Designing an antibody against a VapC family ribonuclease

The binder covers a patch of helices and adjoining loops on a VapC toxin family PIN domain ribonuclease from the PVC group. The surface mixes hydrophobic side chains, charged groups and exposed backbone.

Target sequence: MVLVDTSIWIDHFRKANGTLASLLEAEAVVIHPFVLGELACGNLSNRKEIIALLHALPSASKAEDDEILLFIERHHLMGRGIGLMDVHLLASCALDVRLLLTRDNGNRHQGRLQVPGADRQAS

Starting antibody Fv, heavy and light chains: VH: QVQLQHSGGGLEQPGGSLRISCAASGFRIRLWSMSWVRQAPGKGLQWVSTIIGLPGETHYADSVRGRFTVSRDTSKNMVYLQMNSLRVEDTALYYCVKGLGQDDFWGQGTLVTVSS VL: DIQMTQSPATLSVSPGETVTLSCRASQSVSDDVAWYRHKAGQAPMILVSGASTRLSGAPARFSGSGYGTEFTLTITSLQSEDFAVYYCLQDYSDAYTFGQGTKVEVK

In silico complex, binder last:
């Protein structure tokens, strides 16, 4: 099961993302509550139908506030320019042992898969 | 197994109308962009229209905007192209395409002929 | 609409040669360019997407490169099935555009 970042969803709504489409066909996508909220704040075409579809996806576990603080300390995420939203996505992937699909600037169509905690020094 | 089955081609007069269809199997058209691409006799490939999967937004080439309408029935997994106010230059082989420009799949095409 | 201009219009070459086909966009399309081989009597076959990503059905002799406005497809050691028409496509904008094609024919 793959947690998909907001940027991938936005790309898919503007022009189909082949990696996301394949994952959706395979029923391998989970949605984070914060990603759903971010998308709902946007200007969505066919809004009612898209939100209903996103709600029908399996939901990622949301880390508690204290779990987020422990996750930041354990993985040394402080001072790295990482926003709280991104920390929540990483923490949820670690809680559920899932892959995270994020945008790859060198390959907009495909994106980049990552394993949370395994790539903490790559950026 | 992905398949795209064309239907509805034929002969029309200028100013007439025709609807062509594409039946998809092996994937859900709701999840993929579906495009129409045409090739007139002796000419190159020309993009005609696209319907974007999840939002269902439609886009058209300038040469067909206002005359052609792409639509779909996601419950039947069908894509349609309604062609109104036909012109002789609309004569072409029309392809239905899954995911144009990415690891895509093309139907065999259907011929539309517009002549007086 | 973004114009895609291919050159040359026709290329006469022998089997086994290496060729480079060009595609120029009227404005930047980032790396959102695909390349197709179109043999008579068949549907077009995609070779490259995202300017440089060779697709699994495409033989290894095909390679693409480019960013912005200038793109190339290189075919090493031409085979008999490579004598065909080649198209570039931009899928950067909402209005997709094919180039006019380059015909690769046997000398």
């Amino acid at each position: 099961m793959v947690l998909v970042d907001t940027s991938i969803w936005i790309d898919h709504f503007r022009k189909a993302n082949g990696t996301l489409a394949s994952l959706l066909e395979a029923e391998a996508v989970v949605i984070h509550p914060f990603v759903l909220g971010e998308l709902a704040c946007g200007n969505l075409s066919n809004r009612k139908e898209i939100i209903a579809l996103l709600h029908a996806l399996p939901s990622a576990s949301k880390a508690e506030d204290d779990e987020i603080l422990l996750f930041i300390e354990r993985h040394h995420l402080m001072g790295r320019g990482i926003g709280l939203m991104d920390v929540h996505l990483l923490a949820s992937c670690a809680l559920d042992v899932r892959l995270l699909l994020t945008r790859d600037n060198g390959n907009r169509h495909q994106g980049r898969l990552q394993v949370p905690g395994a790539d903490r020094q790559a950026s | 197994q992905v398949q795209l089955q064309h239907s509805g081609g034929g002969l029309e007069q200028p100013g007439g109308s025709l609807r062509i269809s594409c039946a998809a199997s092996g994937f859900r058209i709701r999840l993929w962009s579906m495009s129409w691409v045409r090739q007139a006799p002796g000419k190159g490939l020309q993009w005609v229209s696209t319907i974007i999967g999840l939002p269902g937004e439609t886009h058209y080439a300038d040469s067909v905007r206002g005359r052609f309408t792409v639509s779909r029935d996601t419950s039947k997994n069908m894509v349609y192209l309604q062609m109104n106010s036909l012109r002789v230059e609309d004569t072409a082989l029309y392809y239905c395409v899954k995911g144009l420009g990415q690891d895509d799949f093309w139907g065999q095409g259907t011929l539309v002929t517009v002549s007086s | 609409d973004i114009q895609m201009t291919q050159s040359p219009a026709t290329l006469s070459v022998s089997p086994g040669e290496t060729v480079t086909l060009s595609c120029r966009a009227s404005q930047s399309v980032s790396d959102d360019v695909a390349w197709y081989r179109h043999k008579a009597g068949q549907a077009p076959m995609i070779l490259v997407s995202g300017a440089s990503t060779r697709l699994s059905g495409a033989p290894a002799r095909f390679s693409g490169s480019g960013y912005g406005t200038e793109f190339t497809l290189t075919i090493t050691s031409l085979q008999s099935e490579d004598f065909a028409v080649y198209y570039c496509l931009q899928d950067y904008s909402d209005a997709y555009t094919f180039g006019q094609g380059t015909k690769v024919e046997v000398k």

Numbering runs sequentially along each chain. Antibody residues are marked heavy or light, and all others belong to the target. At the start, heavy CDR-H1 lies against Ala21, Leu24 and Glu25, CDR-H2 covers His12 and Phe13, CDR-H3 reaches Ala16 and Gly18, and the light chain meets Lys15, Arg108 and His109. All structures and outcomes here are computed, not measured.

1. Problem: What does heavy G99Y, in CDR-H3, do to the starting design? Solution: It ranks better and is carried forward. The glycine makes no lasting contact, whereas tyrosine rests on Ala16 and Gly18 and hydrogen bonds to their backbone and that of His109. Heavy Gln102 gives up its bonds to Ala16 and Gly18, and Lys15 trades a salt bridge with light Asp32 for a bond to the light Ser93 backbone. A ring with a polar tip probably suits this exposed backbone.

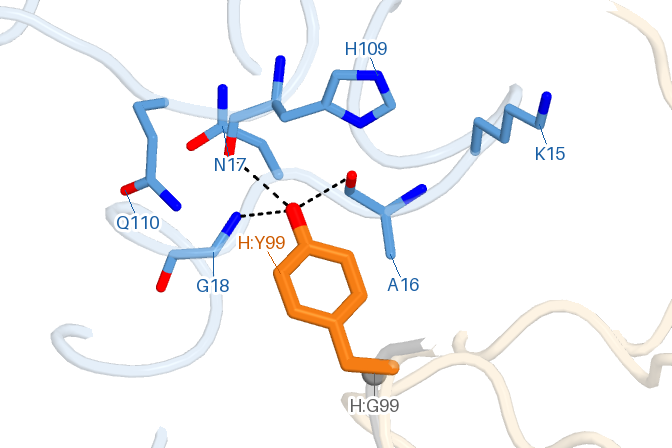
Heavy G99Y near Ala16, Gly18 and His109, with the old side chain gray, the new one orange and target residues blue. Here and below, any dashes link polar atoms that lie close in one sampled model; only those that persist from model to model count as bonds in the text.

2. Problem: How does heavy Y99I + light D94Q compare with the best design so far? Solution: It ranks far worse. Isoleucine keeps contact with Ala16 but cannot make the tyrosine's hydrogen bonds. In CDR-L3, light Asp94 only grazes Lys15, while the glutamine bonds to the Arg14 backbone. Losing the tyrosine is a plausible cause, though the edits are not separated.

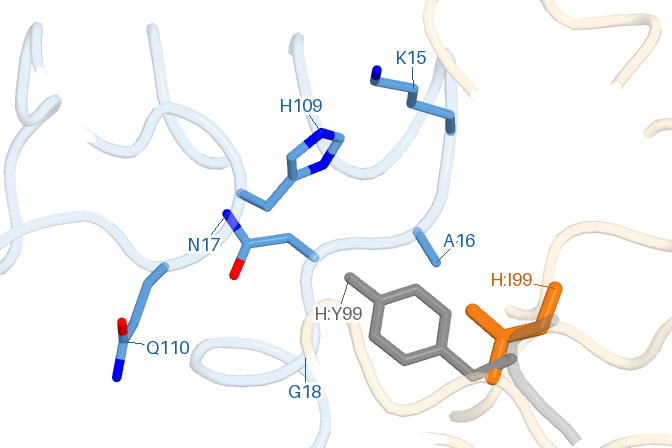
Heavy Y99I beside Ala16, Gly18 and His109.

3. Problem: What follows from heavy L31M + P55N? Solution: Predicted binding is far worse. Methionine covers Leu24 and Glu25 as leucine does. In CDR-H2, asparagine replaces proline's packing on Phe13 with a bond to its backbone, and also reaches Asn46 and Ile50. Heavy Arg28 loses its salt bridge with Glu25. The contacts do not clearly explain so large a drop.

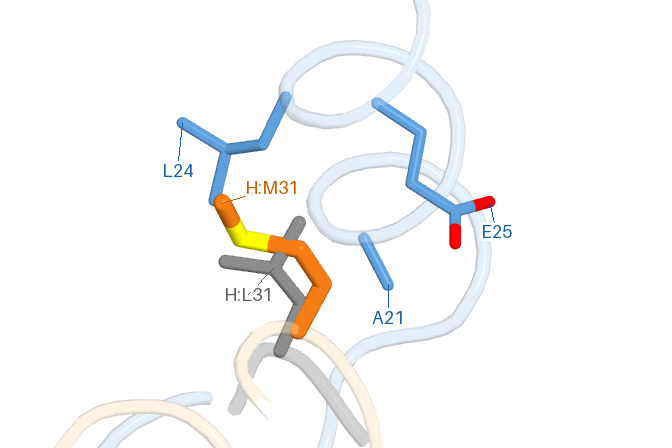
Heavy L31M beside Ala21, Leu24 and Glu25.

4. Problem: How does heavy L31G + light D91N fare? Solution: This design ranks far worse. Glycine removes the leucine's packing on Leu24 and Glu25, and nearby heavy Arg28 loses bonds to both. The light-chain asparagine keeps the aspartate's backbone bond to Lys15 but lacks its charge. Either the uncovered helix or the lost charge could be responsible.

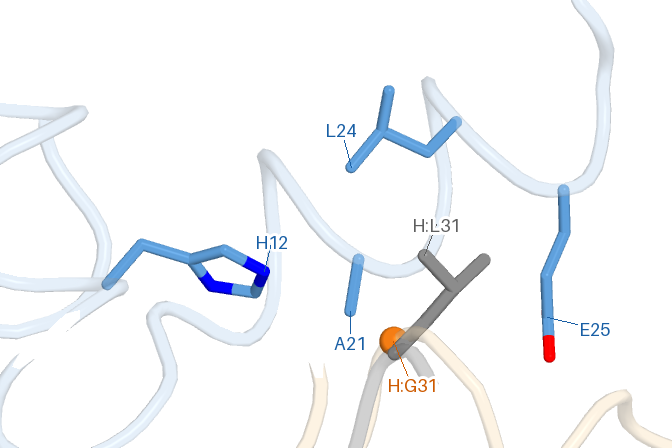
Heavy L31G near His12, Ala21, Leu24 and Glu25.

5. Problem: What happens with heavy R30L + S33D, both in CDR-H1? Solution: The pair ranks better and joins the best design so far. Leucine gives up the arginine's salt bridge with Glu49 and only brushes Leu53. Where serine hardly reaches the target, aspartate sits against Lys15 and Ala16 and bonds to the Ala16 backbone. That new anchor may outweigh the lost bridge, but neither edit can be credited alone.

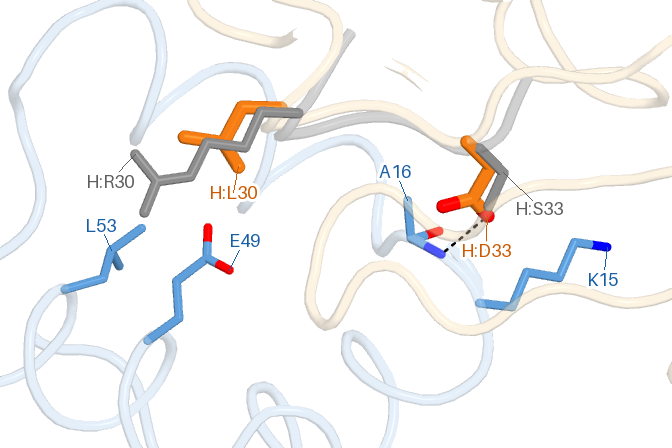
Heavy R30L + S33D with Lys15, Ala16, Glu49 and Leu53.

6. Problem: What is the effect of heavy W32V? Solution: The design is predicted to bind far worse. Tryptophan lies over Gly18 and Ala21 and hydrogen bonds to Glu25, while valine scarcely reaches Ala16 and Ala21. Such small target residues probably leave room that needs a broad side chain.

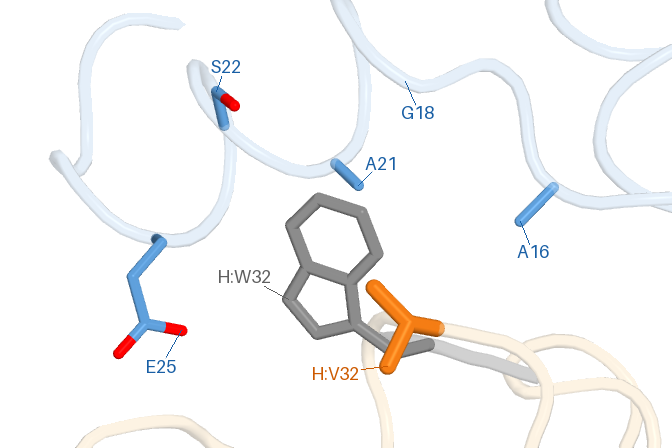
Heavy W32V facing Gly18, Ala21 and Glu25.

7. Problem: Where does heavy Y99D rank? Solution: It ranks worse. The tyrosine's packing and hydrogen bonds at Ala16 and Gly18 vanish, and aspartate finds no stable partner. As a lone edit, this supports the idea that the position needs reach as well as polarity.

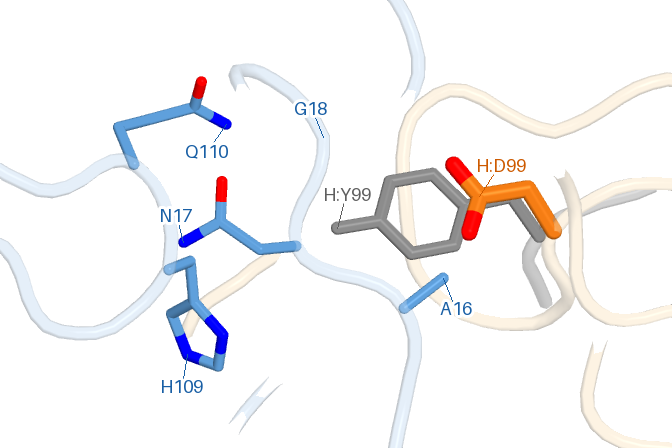
Heavy Y99D near Ala16, Asn17 and Gly18.

8. Problem: What does heavy P55G change? Solution: Predicted binding is better, and the edit is kept. Proline touches Phe13, Ser45 and Ile50, with a backbone bond to Asn46. Glycine instead bonds through its backbone to Ser45, and heavy Leu54 takes over the bond to Asn46. Heavy Ile52 gains contact with Lys15 and framework heavy Thr74 bonds to Glu49, though light Asp91 loses its salt bridge with Lys15. Glycine's flexibility may let the loop settle more favorably.

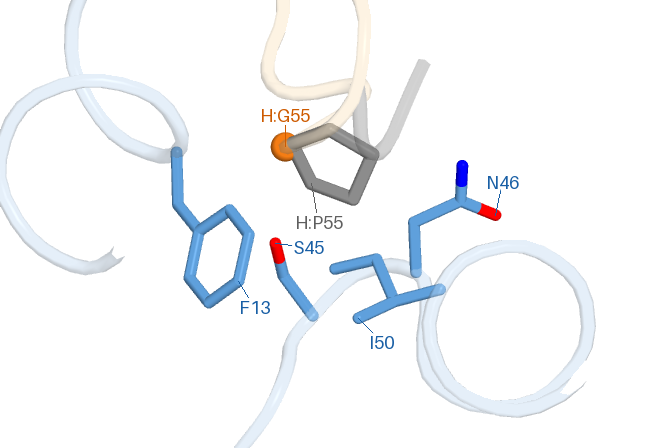
Heavy P55G among Phe13, Ser45, Asn46 and Ile50.

9. Problem: How does heavy W32H compare? Solution: It ranks far worse. Histidine preserves the hydrogen bond to Glu25 but loses the tryptophan's packing across Gly18, Ala21, Ser22 and Glu25. Together with the valine result, this suggests that the large ring matters and the bond alone is insufficient.

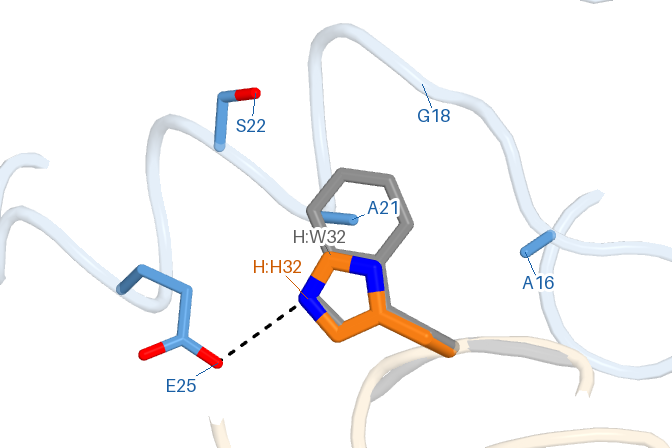
Heavy W32H facing Gly18, Ala21, Ser22 and Glu25.

10. Problem: What comes of heavy I52D, in CDR-H2? Solution: The design is predicted to bind worse. Isoleucine rests against Arg14 and Lys15, whereas aspartate makes only glancing contact with Phe13 and Arg14. Light Asp94 also loses its salt bridge with Arg14. Despite their positive charges, these target residues seem to favor a hydrophobic neighbor here, perhaps along their carbon chains.

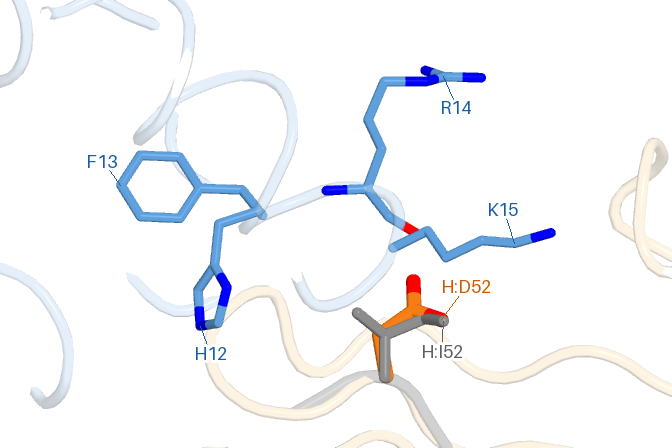
Heavy I52D beside Phe13, Arg14 and Lys15.

11. Problem: How does heavy E57F + light D31E perform? Solution: It ranks about the same and is not adopted. Heavy Glu57 has no persistent contact by this stage, and phenylalanine adds packing on Arg14 and Ser45. In CDR-L1, glutamate loses the aspartate's salt bridge with Arg108, and the light Asp94 bridge to Arg14 also goes. Gains and losses may cancel.

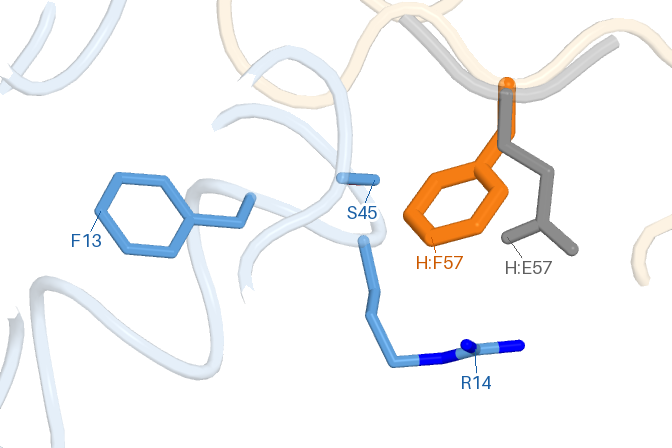
Heavy E57F near Phe13, Arg14 and Ser45.

12. Problem: What results from heavy D33G + Y99D? Solution: The ranking is far worse. Both positions lose their packing and backbone bonds in the stretch from Lys15 to Gly18, leaving only faint contact with Ala16. The drop exceeds that for heavy Y99D alone, hinting that heavy Asp33 contributes, although the parent designs differ.

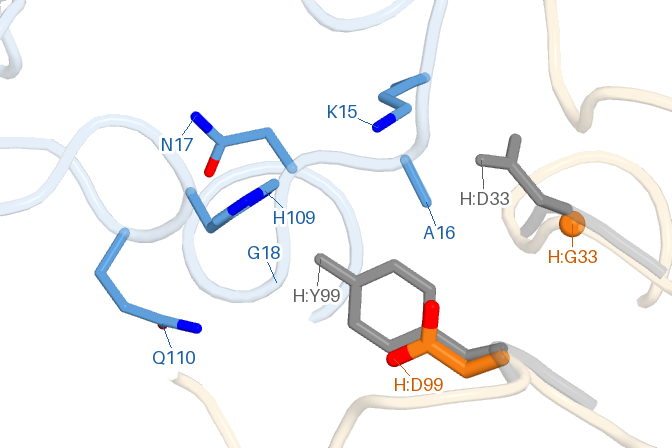
Heavy D33G + Y99D around Lys15, Ala16 and Gly18.

13. Problem: What does heavy L54M do? Solution: Predicted binding is essentially unchanged, so leucine stays. Both side chains contact His12, Phe13, Ile50 and Leu53, and both residues bond through their backbone to Asn46. Methionine also reaches Trp9, while the heavy Trp32 bond to Glu25 and the light Asp94 bridge to Arg14 disappear. This largely hydrophobic patch seems to accept either.

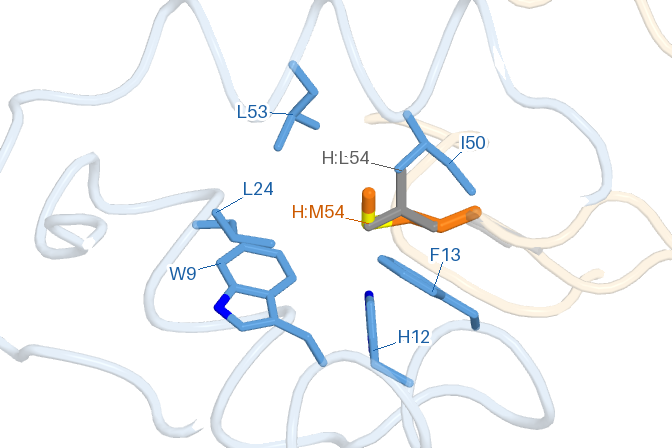
Heavy L54M among Trp9, His12, Phe13, Ile50 and Leu53.

14. Problem: How does heavy E57F fare by itself? Solution: It ranks level with the best design so far and is not kept. Phenylalanine lies against Phe13, Arg14 and Ser45, where glutamate holds nothing steadily. The light Asp31 bridge to Arg108 and light Asp94 bridge to Arg14 both disappear, possibly offsetting the added packing.

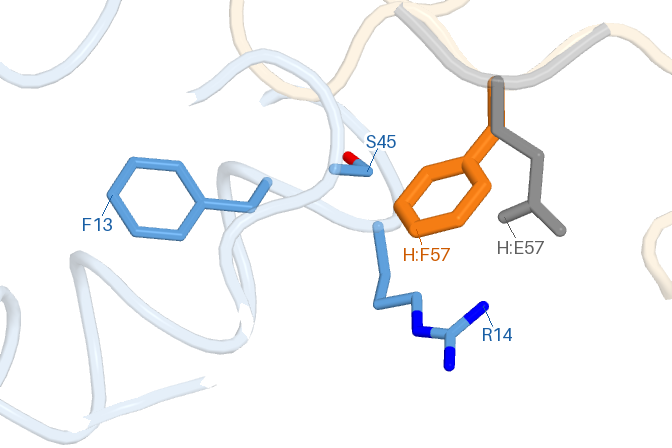
Heavy E57F alone, with Phe13, Arg14 and Ser45.

The best design overall is design 8, carrying heavy R30L + S33D + P55G + G99Y. It ranks far better than the start, and its interface is predicted with confidence.

Final sequences: VH: QVQLQHSGGGLEQPGGSLRISCAASGFRILLWDMSWVRQAPGKGLQWVSTIIGLGGETHYADSVRGRFTVSRDTSKNMVYLQMNSLRVEDTALYYCVKYLGQDDFWGQGTLVTVSS VL: DIQMTQSPATLSVSPGETVTLSCRASQSVSDDVAWYRHKAGQAPMILVSGASTRLSGAPARFSGSGYGTEFTLTITSLQSEDFAVYYCLQDYSDAYTFGQGTKVEVK

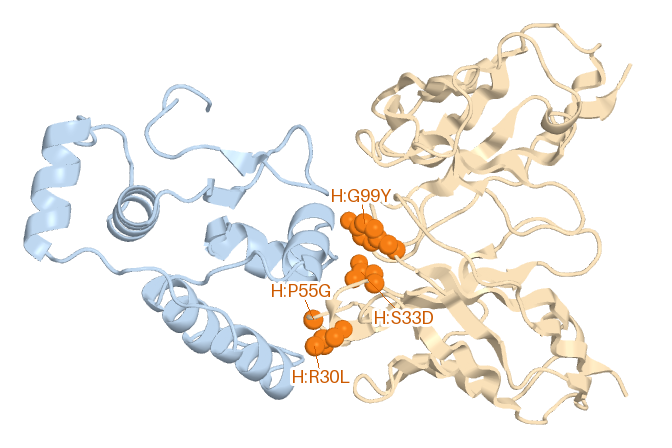
The final complex, with the target pale blue, the binder pale orange and side chains that differ from the start as orange spheres.

The predictions favor a binder that holds the target from Lys15 to Glu25 with tyrosine at heavy 99, for packing and backbone bonds, and tryptophan at heavy 32, for broad coverage. Heavy Asp33 adds a bond to Ala16, though its benefit appears only together with heavy Leu30. In CDR-H2, they favor hydrophobic isoleucine at heavy 52, leucine or methionine at heavy 54, and glycine at heavy 55. Light-chain aspartates meet Arg14 and Arg108, but some of those bridges can be lost with no net predicted cost.

The predictions disfavor smaller side chains at heavy 32 and 99, and aspartate at heavy 52. Heavy Leu31 is best left on Leu24 and Glu25, although its replacements come only in paired edits. Extra contacts at heavy 54 or 57 bring no predicted gain.